Antibody Fv design against Shewanella hanedai lysozyme

The target is lysozyme from Shewanella hanedai: MLIKHEGMVLKSYRCTAGKNTIGVGRNLDDAGISQEEALLLLANDIERLELRLTCRLPWIVKLPEPQQLVLLNMAFNLGVGGLLKFKNMLTALERQDIRSTQHEMLNSRWARQVGYRCDDLVKLVANKE

The starting binder, with VH and VL each numbered sequentially: VH: QVQLVQSGAEVKKPGASVKVSCKASGYTFTDYYISWVRQAPGQGIEWMGWIRAYNDNTNYAQKVQGRVTMTTDRSTSTAYMDLRSLRSDDTAVYYCARHPQLLYASSGSRYGMDVWGQGTTVTVSS VL: DVVMTQSPLSLPVTLGQPASISCRSSQSVEYFFGINMLNWFQQRPGQSPRRLIYKGSNRASGVPDRFSGSGSGTDFTLKISRVEAEDVGFYYCMQRSLSTITFGGGTKVEIK

Backbone model:
Amino acid sequence: MLIKHEGMVLKSYRCTAGKNTIGVGRNLDDAGISQEEALLLLANDIERLELRLTCRLPWIVKLPEPQQLVLLNMAFNLGVGGLLKFKNMLTALERQDIRSTQHEMLNSRWARQVGYRCDDLVKLVANKE
Amino acid sequence: QVQLVQSGAEVKKPGASVKVSCKASGYTFTDYYISWVRQAPGQGIEWMGWIRAYNDNTNYAQKVQGRVTMTTDRSTSTAYMDLRSLRSDDTAVYYCARHPQLLYASSGSRYGMDVWGQGTTVTVSS
Amino acid sequence: DVVMTQSPLSLPVTLGQPASISCRSSQSVEYFFGINMLNWFQQRPGQSPRRLIYKGSNRASGVPDRFSGSGSGTDFTLKISRVEAEDVGFYYCMQRSLSTITFGGGTKVEIK
């Protein structure tokens, strides 16, 4: 009955009271989301990201897990499309040229925008575990 | 059903070697790591290392580095743990357990060691 | 290496009463995406370990709802809301880093 009365809207909109609203009448301005809801969203987003990455870059399943995490983190931030623009970095990583991979990460507009996040990922990508 | 079935109990003398097998069934073997752990009588669980079934990459715990070799046979979906130069303090129950690589753990329900073998008792005595 | 410290080492409990087990890591086990790579296992006498909790707070399939996990970063807690006779045994926390796996020292739960 609530879904029938409130509807289900999967993108945010402004309700008649001018509040940012989503889902089945959830007022984001006043209610926000819970920690449990945020973690559920994150899990779903990671799952979608993993599927898209392995579809577009099937060779990444062969990488050491630290390097897989670097690509997931970058793709979460940039989108899969944004990550795919890092052609030189991806080519270097596929051949395990870690120095070139790190250079391409650091020498990017993305690195200047995210600061310490890039530095952390540059350290992580060198882990061969 | 996802299953890990280990080889039977072993009795060994000090200085010998033991090779424990862990046969996997009911899942895609190459999507998972196999970890080996052991538990001495009355003691806690000690991690010995993992092997990545996809490419046979390994990482061994420092305390057993140099004495352990972990391998797989992908054609039989079987992992092996070979422990050499046995000492009496290697007497333990040895377990294999799987855990996924990151890119196949998206469901989250399979994180960590979700499936364990039944254990293999190795007794080292003179 | 990440060191996992459990307390108490022994936990005598009256049937039907709550039990609480603490696990502390020497460094955060909250890897990127904010995911806590912390698991809890139960080992009944004479049996293989059984996973109870994964990712800090998620109950594994078939685990009774009297078991719950909480915490983040370096401090985690396993709770049993009402201890039953079948809950006797050892409980272990475990972290999975990108390179290694570390278990806590274990907590023995017994009926007093």

All structures here are computed, and every binding effect is a prediction, not a measurement.

What VH p.Tyr104Gly does to predicted binding, relative to the starting design, is essentially nothing. This CDR-H3 tyrosine rests against target Val61, which glycine only grazes. The ring appears dispensable, but the edit is not kept.

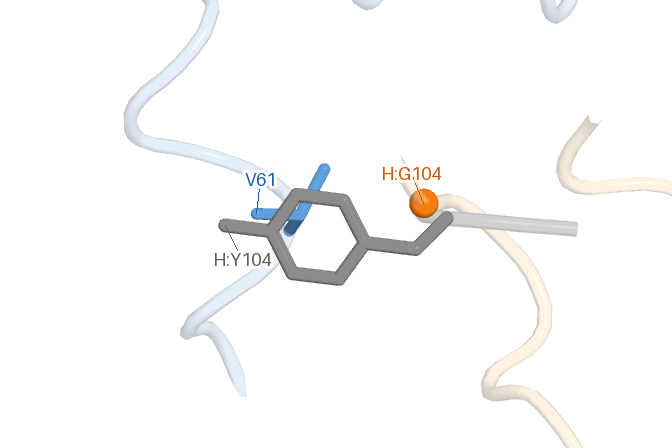
VH p.Tyr104Gly near target Val61, with the old binder overlaid on the new pose (old side chain gray, new orange, target blue). Each close-up shows one of several predicted models, with close polar atoms joined by dashes; only those that persist from model to model count as bonds in the text.

With VH p.Tyr33Leu/p.Leu102Glu and VL p.Leu98Glu in place, the binder is predicted to bind worse, and no reliable pose emerges. Originally, VH Tyr33 grazes target Glu65, VH Leu102 meets Glu65, Leu69 and Leu72, and VL Leu98 meets Pro66, Leu69 and Leu124. New carboxylates plausibly suit this oily, acidic patch poorly, though no edit is isolated.

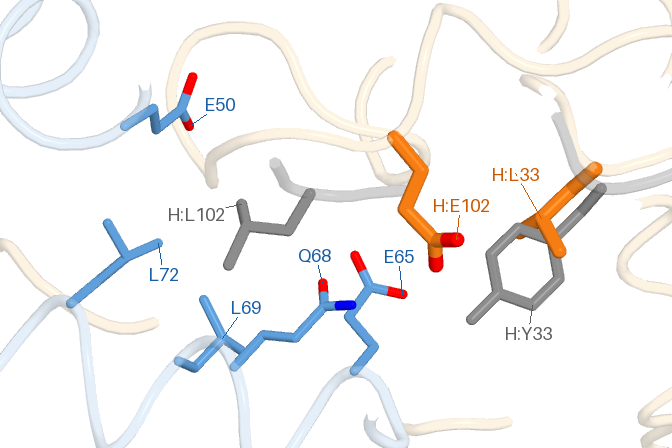
VH p.Tyr33Leu/p.Leu102Glu overlaid on the earlier pose, with target Glu50, Glu65, Gln68, Leu69 and Leu72.

The mutant combining VH p.Leu102Phe with VL p.Phe32Tyr/p.Phe33Ile is expected to bind about as well as the starting design. VH Phe102 keeps leucine's contacts. In CDR-L1, VL Tyr32 extends from target Leu69 to Ile46 and Leu72, while VL Ile33 retains only Leu42 from a broad, largely hydrophobic patch. Gains and losses may cancel, and nothing is kept.

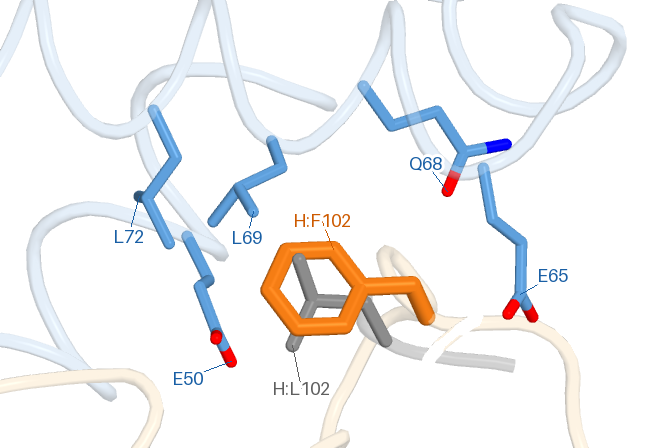
VH p.Leu102Phe with target Glu50, Glu65, Gln68, Leu69 and Leu72.

What VH p.Ser106Arg produces is essentially unaltered predicted binding. Serine hydrogen-bonds to target Glu50, whereas arginine finds no lasting partner. That bond seems expendable, and a positive charge near an acid does not guarantee a salt bridge. Serine stays.

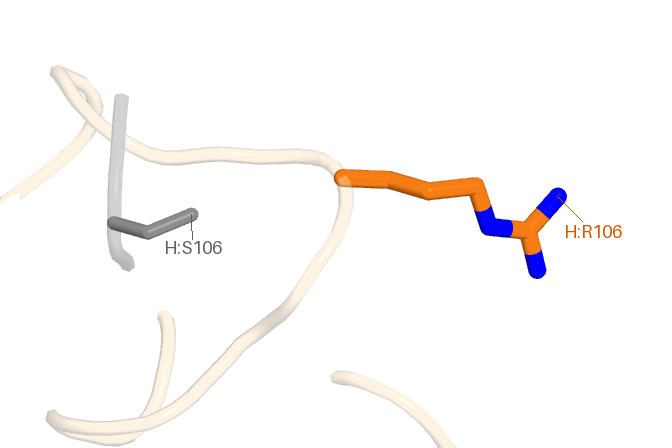
VH p.Ser106Arg, with the old binder overlaid on the new pose and no target residue close enough to draw.

The modelled effect of VH p.Tyr54Asn, in CDR-H2, is negligible. Packing against target Lys62 gives way to a hydrogen bond with the Val61 backbone, and VH Tyr33 gains a bond to Glu65. The exchange looks even, and the starting design stands.

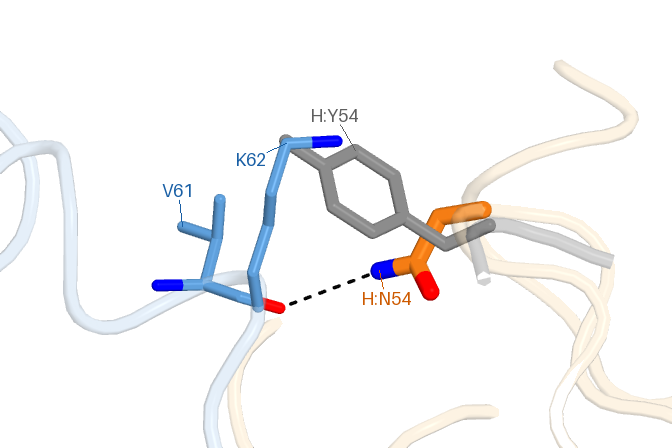
VH p.Tyr54Asn with target Val61 and Lys62.

With VH p.Tyr33Phe/p.Pro100Gly/p.Gln101Asn, the binder is predicted to bind better. In CDR-H1, VH Phe33 now lies against target Glu65, which tyrosine only brushed, and VH Arg52 reaches target Glu129. VH positions 100 and 101 remain in marginal contact, although replacing proline with glycine may let CDR-H3 settle differently. The edits share the credit, and this becomes the best design so far.

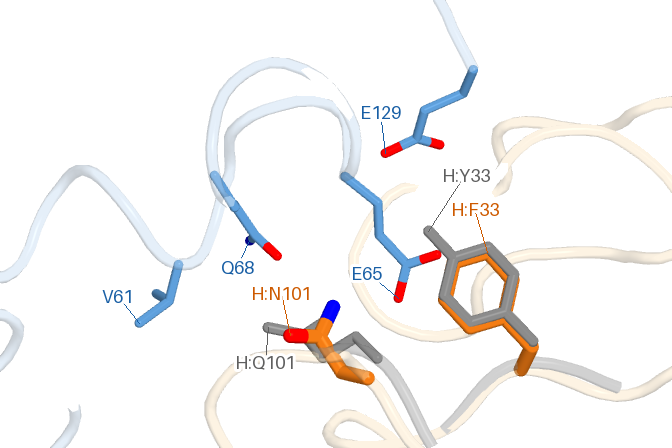
VH p.Tyr33Phe/p.Gln101Asn with target Val61, Glu65, Gln68 and Glu129.

So, VH p.His99Arg/p.Tyr104Gly versus the best design so far: the mutant is expected to bind tighter. VH His99 has no steady contact, but the longer, charged arginine forms a salt bridge with target Glu65. VH Gly104 trades tyrosine's packing against target Thr54 and Val61 for a backbone hydrogen bond to Glu50, and the VH Leu103 backbone gains a bond to Gln68. Glycine alone was neutral earlier, which points toward arginine, but the background has changed. Both edits carry forward.

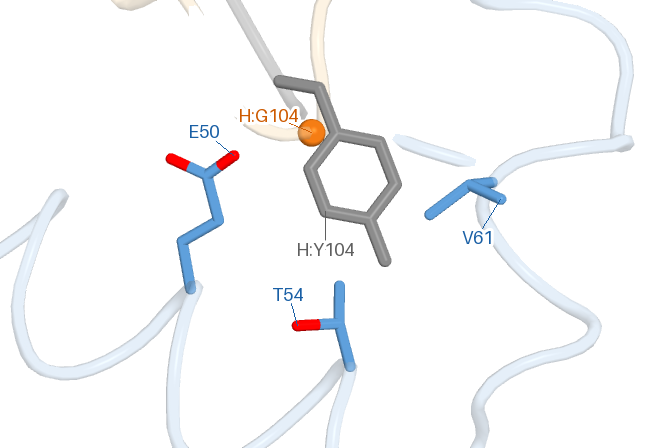
VH p.Tyr104Gly with target Glu50, Thr54 and Val61.

What VH p.Gly104Asn with VL p.Arg96Asp produces is far weaker predicted binding. VH Asn104 loses the backbone bond to target Glu50. In CDR-L3, VL Asp96 loses arginine's salt bridge to target Glu65 and may repel that acid. Either change could contribute, and neither is kept.

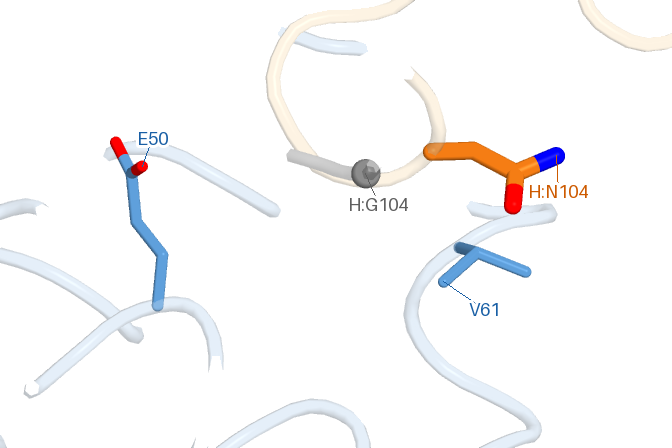
VH p.Gly104Asn with target Glu50 and Val61.

What VH p.Leu103Ser with VL p.Leu98Trp does to predicted binding is reduce it. VH Ser103 adds a hydrogen bond to target Gln68 but gives up leucine's contacts with Ile60 and Leu72. VL Trp98 spreads from target Pro66 to Leu69 and Leu124. These additions may not repay the lost hydrophobic burial, so both leucines stay.

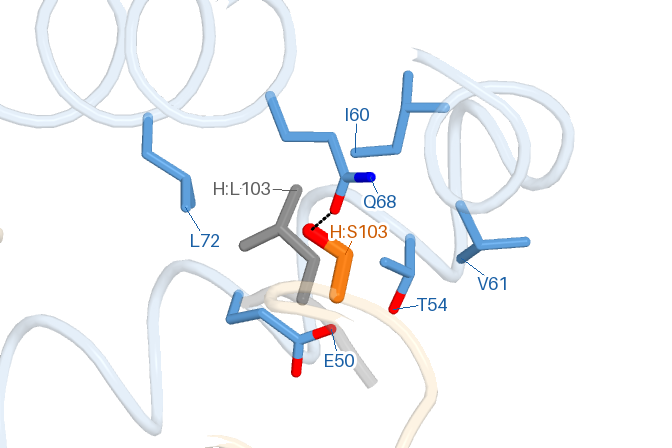
VH p.Leu103Ser with target Glu50, Thr54, Ile60, Val61, Gln68 and Leu72.

With VH p.Asn101Tyr and VL p.Phe33Asn in place, predicted binding is far worse. In the best design so far, VH Asn101 hydrogen-bonds to target Gln68 and the Val61 backbone; tyrosine merely leans on Val61. VL Phe33 covers target Ile46, Leu69, Leu72, Asn73 and Phe76; asparagine just skims Leu42. Both sites plausibly receive unsuitable chemistry, and the pair is dropped.

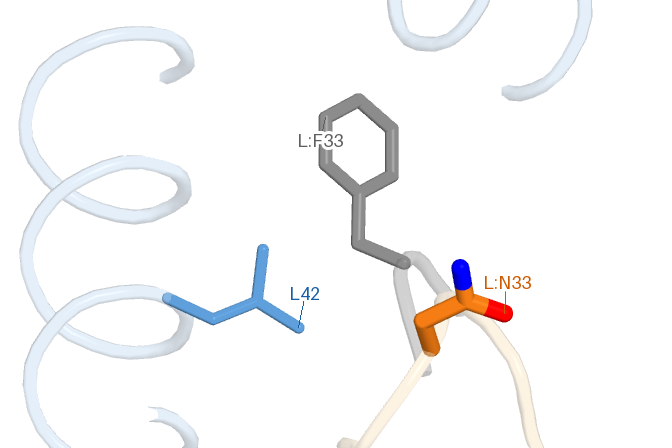
VL p.Phe33Asn near target Leu42, with the old binder overlaid on the new pose.

Against the best design so far, the VH p.Arg52Ser/p.Asn55Arg mutant is expected to bind far more weakly. VH Arg52 donates hydrogen bonds to the backbone of target Val61, Lys62 and Leu63, near a helix end, and pairs with Glu129. Serine reaches none of these. VH Arg55, replacing a nearly idle asparagine, bonds to the target's Lys62 backbone and touches Pro64, apparently too little to compensate.

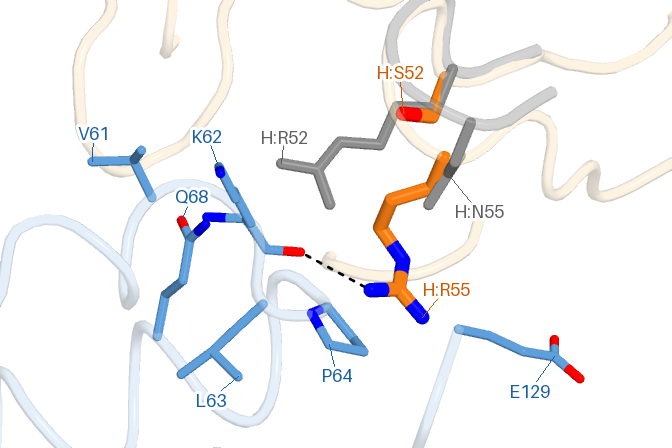
VH p.Arg52Ser/p.Asn55Arg with target Val61, Lys62, Leu63, Pro64, Gln68 and Glu129.

What VL p.Asn36Asp produces is much the same predicted binding. Neither side chain at this CDR-L1 position steadily touches the target, which may be why the charge is tolerated. Asparagine stays.

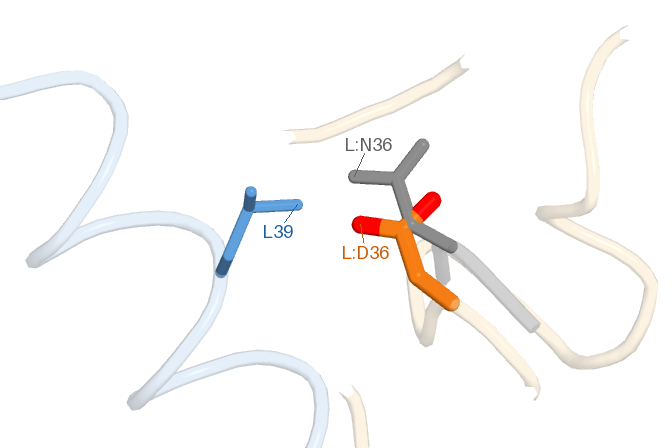
VL p.Asn36Asp with target Leu39.

What VH p.Tyr54Trp/p.Asn101Lys/p.Leu103Thr does to predicted binding is reduce it sharply, leaving no trustworthy pose. The edits replace the ring against target Lys62, the amide bonded to Val61 and Gln68, and the leucine against Glu50, Ile60, Gln68 and Leu72. Poorer polar and hydrophobic fit is plausible, but the causes cannot be separated.

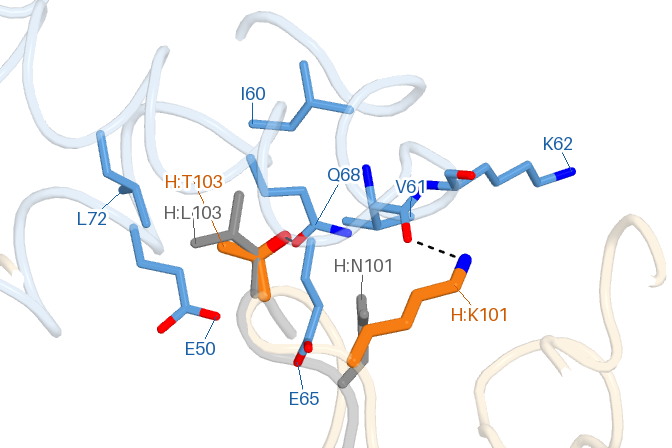
VH p.Asn101Lys/p.Leu103Thr with target Glu50, Ile60, Val61, Lys62, Glu65, Gln68 and Leu72.

With VH p.Phe33Leu alone, the binder is predicted to bind worse. Leucine loses the ring's contact with target Glu65, and VH Arg52 loses its bonds to the backbone of target Val61, Lys62 and Leu63. The ring may therefore help position that arginine, and it stays.

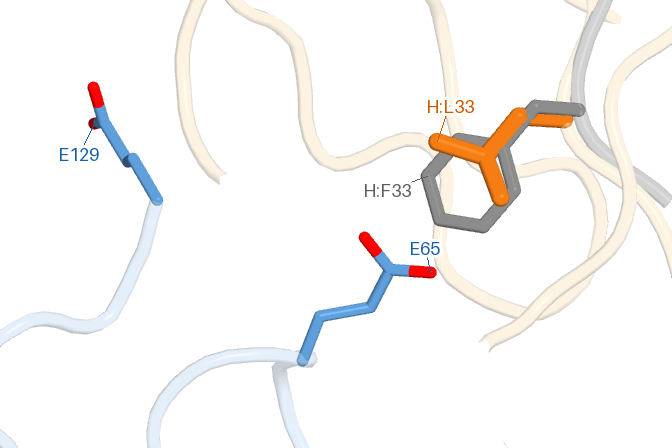
VH p.Phe33Leu with target Glu65 and Glu129.

Compared with the best design so far, VH p.Phe33Leu/p.Tyr54Asp/p.Arg99Ser is expected to bind far more weakly, and its pose is uncertain. It removes the rings against target Glu65 and Lys62, along with a salt bridge to Glu65. The drop exceeds that for VH Leu33 alone, suggesting a further cost from one or both of the other edits.

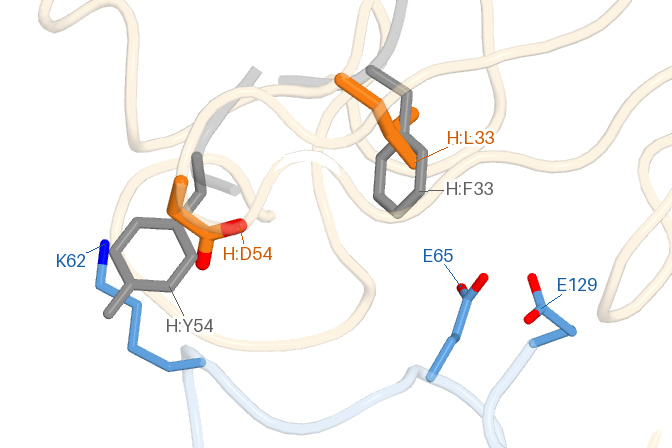
VH p.Phe33Leu/p.Tyr54Asp with target Lys62, Glu65 and Glu129.

What VH p.Leu102Ser produces is far weaker predicted binding. Serine keeps the backbone bond and contact with target Glu65 and even adds a hydrogen bond. Nearby, however, VL Phe32 loses target Ile46 and VL Phe33 loses Leu69. Since phenylalanine was tolerated at VH 102 in an earlier combination, nonpolar bulk here probably supports the surrounding packing. Leucine stays.

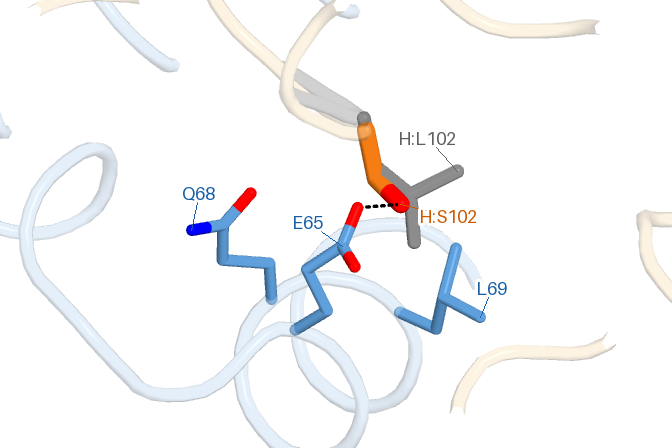
VH p.Leu102Ser with target Glu65, Gln68 and Leu69.

What VH p.Ser109Asp does to predicted binding is improve it. Neither residue at this CDR-H3 position steadily contacts the target. VL Phe32 gains target Asn73 and VL Leu98 gains Leu69, but other contacts lapse, including the VH Gly104 bond to Glu50. The contacts do not explain the gain, which may arise from loop shape. The edit is kept.

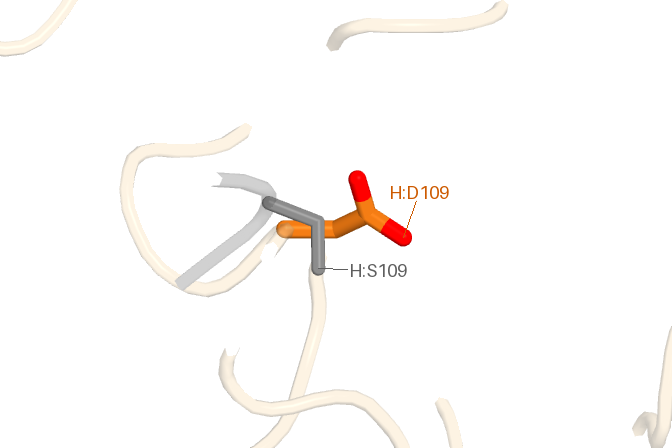
VH p.Ser109Asp, with no target residue close enough to draw.

The best design overall carries VH p.Tyr33Phe/p.His99Arg/p.Pro100Gly/p.Gln101Asn/p.Tyr104Gly/p.Ser109Asp with VL unchanged, and is predicted to bind far better than the start, with a confidently modelled interface: VH: QVQLVQSGAEVKKPGASVKVSCKASGYTFTDYFISWVRQAPGQGIEWMGWIRAYNDNTNYAQKVQGRVTMTTDRSTSTAYMDLRSLRSDDTAVYYCARRGNLLGASSGDRYGMDVWGQGTTVTVSS VL: DVVMTQSPLSLPVTLGQPASISCRSSQSVEYFFGINMLNWFQQRPGQSPRRLIYKGSNRASGVPDRFSGSGSGTDFTLKISRVEAEDVGFYYCMQRSLSTITFGGGTKVEIK

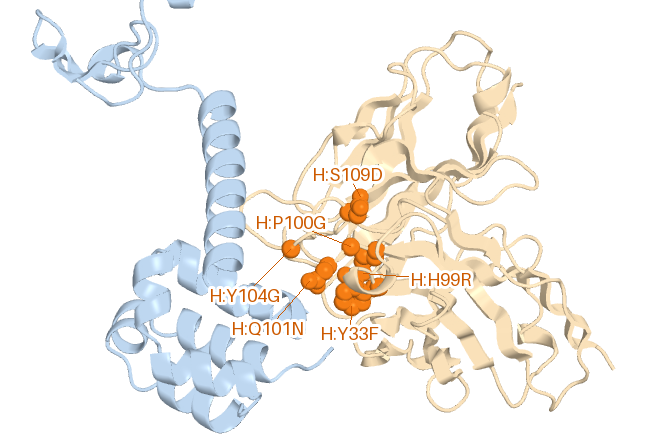
The final complex, with the target pale blue, the binder pale orange and side chains that differ from the start as orange spheres.

The predictions favor surrounding target Glu65 with arginines at VH 99 and VL 96, a phenylalanine at VH 33 and the backbone of VH 102. They also favor well-placed hydrogen-bond partners: VH Arg52 for the backbone of target Val61 to Leu63, and VH Asn101 for Val61 and Gln68. In the final model, VH Arg110 pairs with target Glu50.

The helical surface around target Leu42, Ile46, Ile60, Leu69, Leu72 and Phe76 appears to want hydrophobic side chains, supplied by VH Leu102 and Leu103 and VL Phe32, Phe33 and Leu98. VH 104 needs no ring, and aspartate is favored at VH 109, off the contact surface. The predictions argue against acids near target Glu65, shortening the arginines, and exchanging hydrophobic bulk for small polar groups, even when that adds a hydrogen bond. The evidence is clearest at VH 33, 102 and 109, where single edits change the outcome; most of the rest comes from combinations.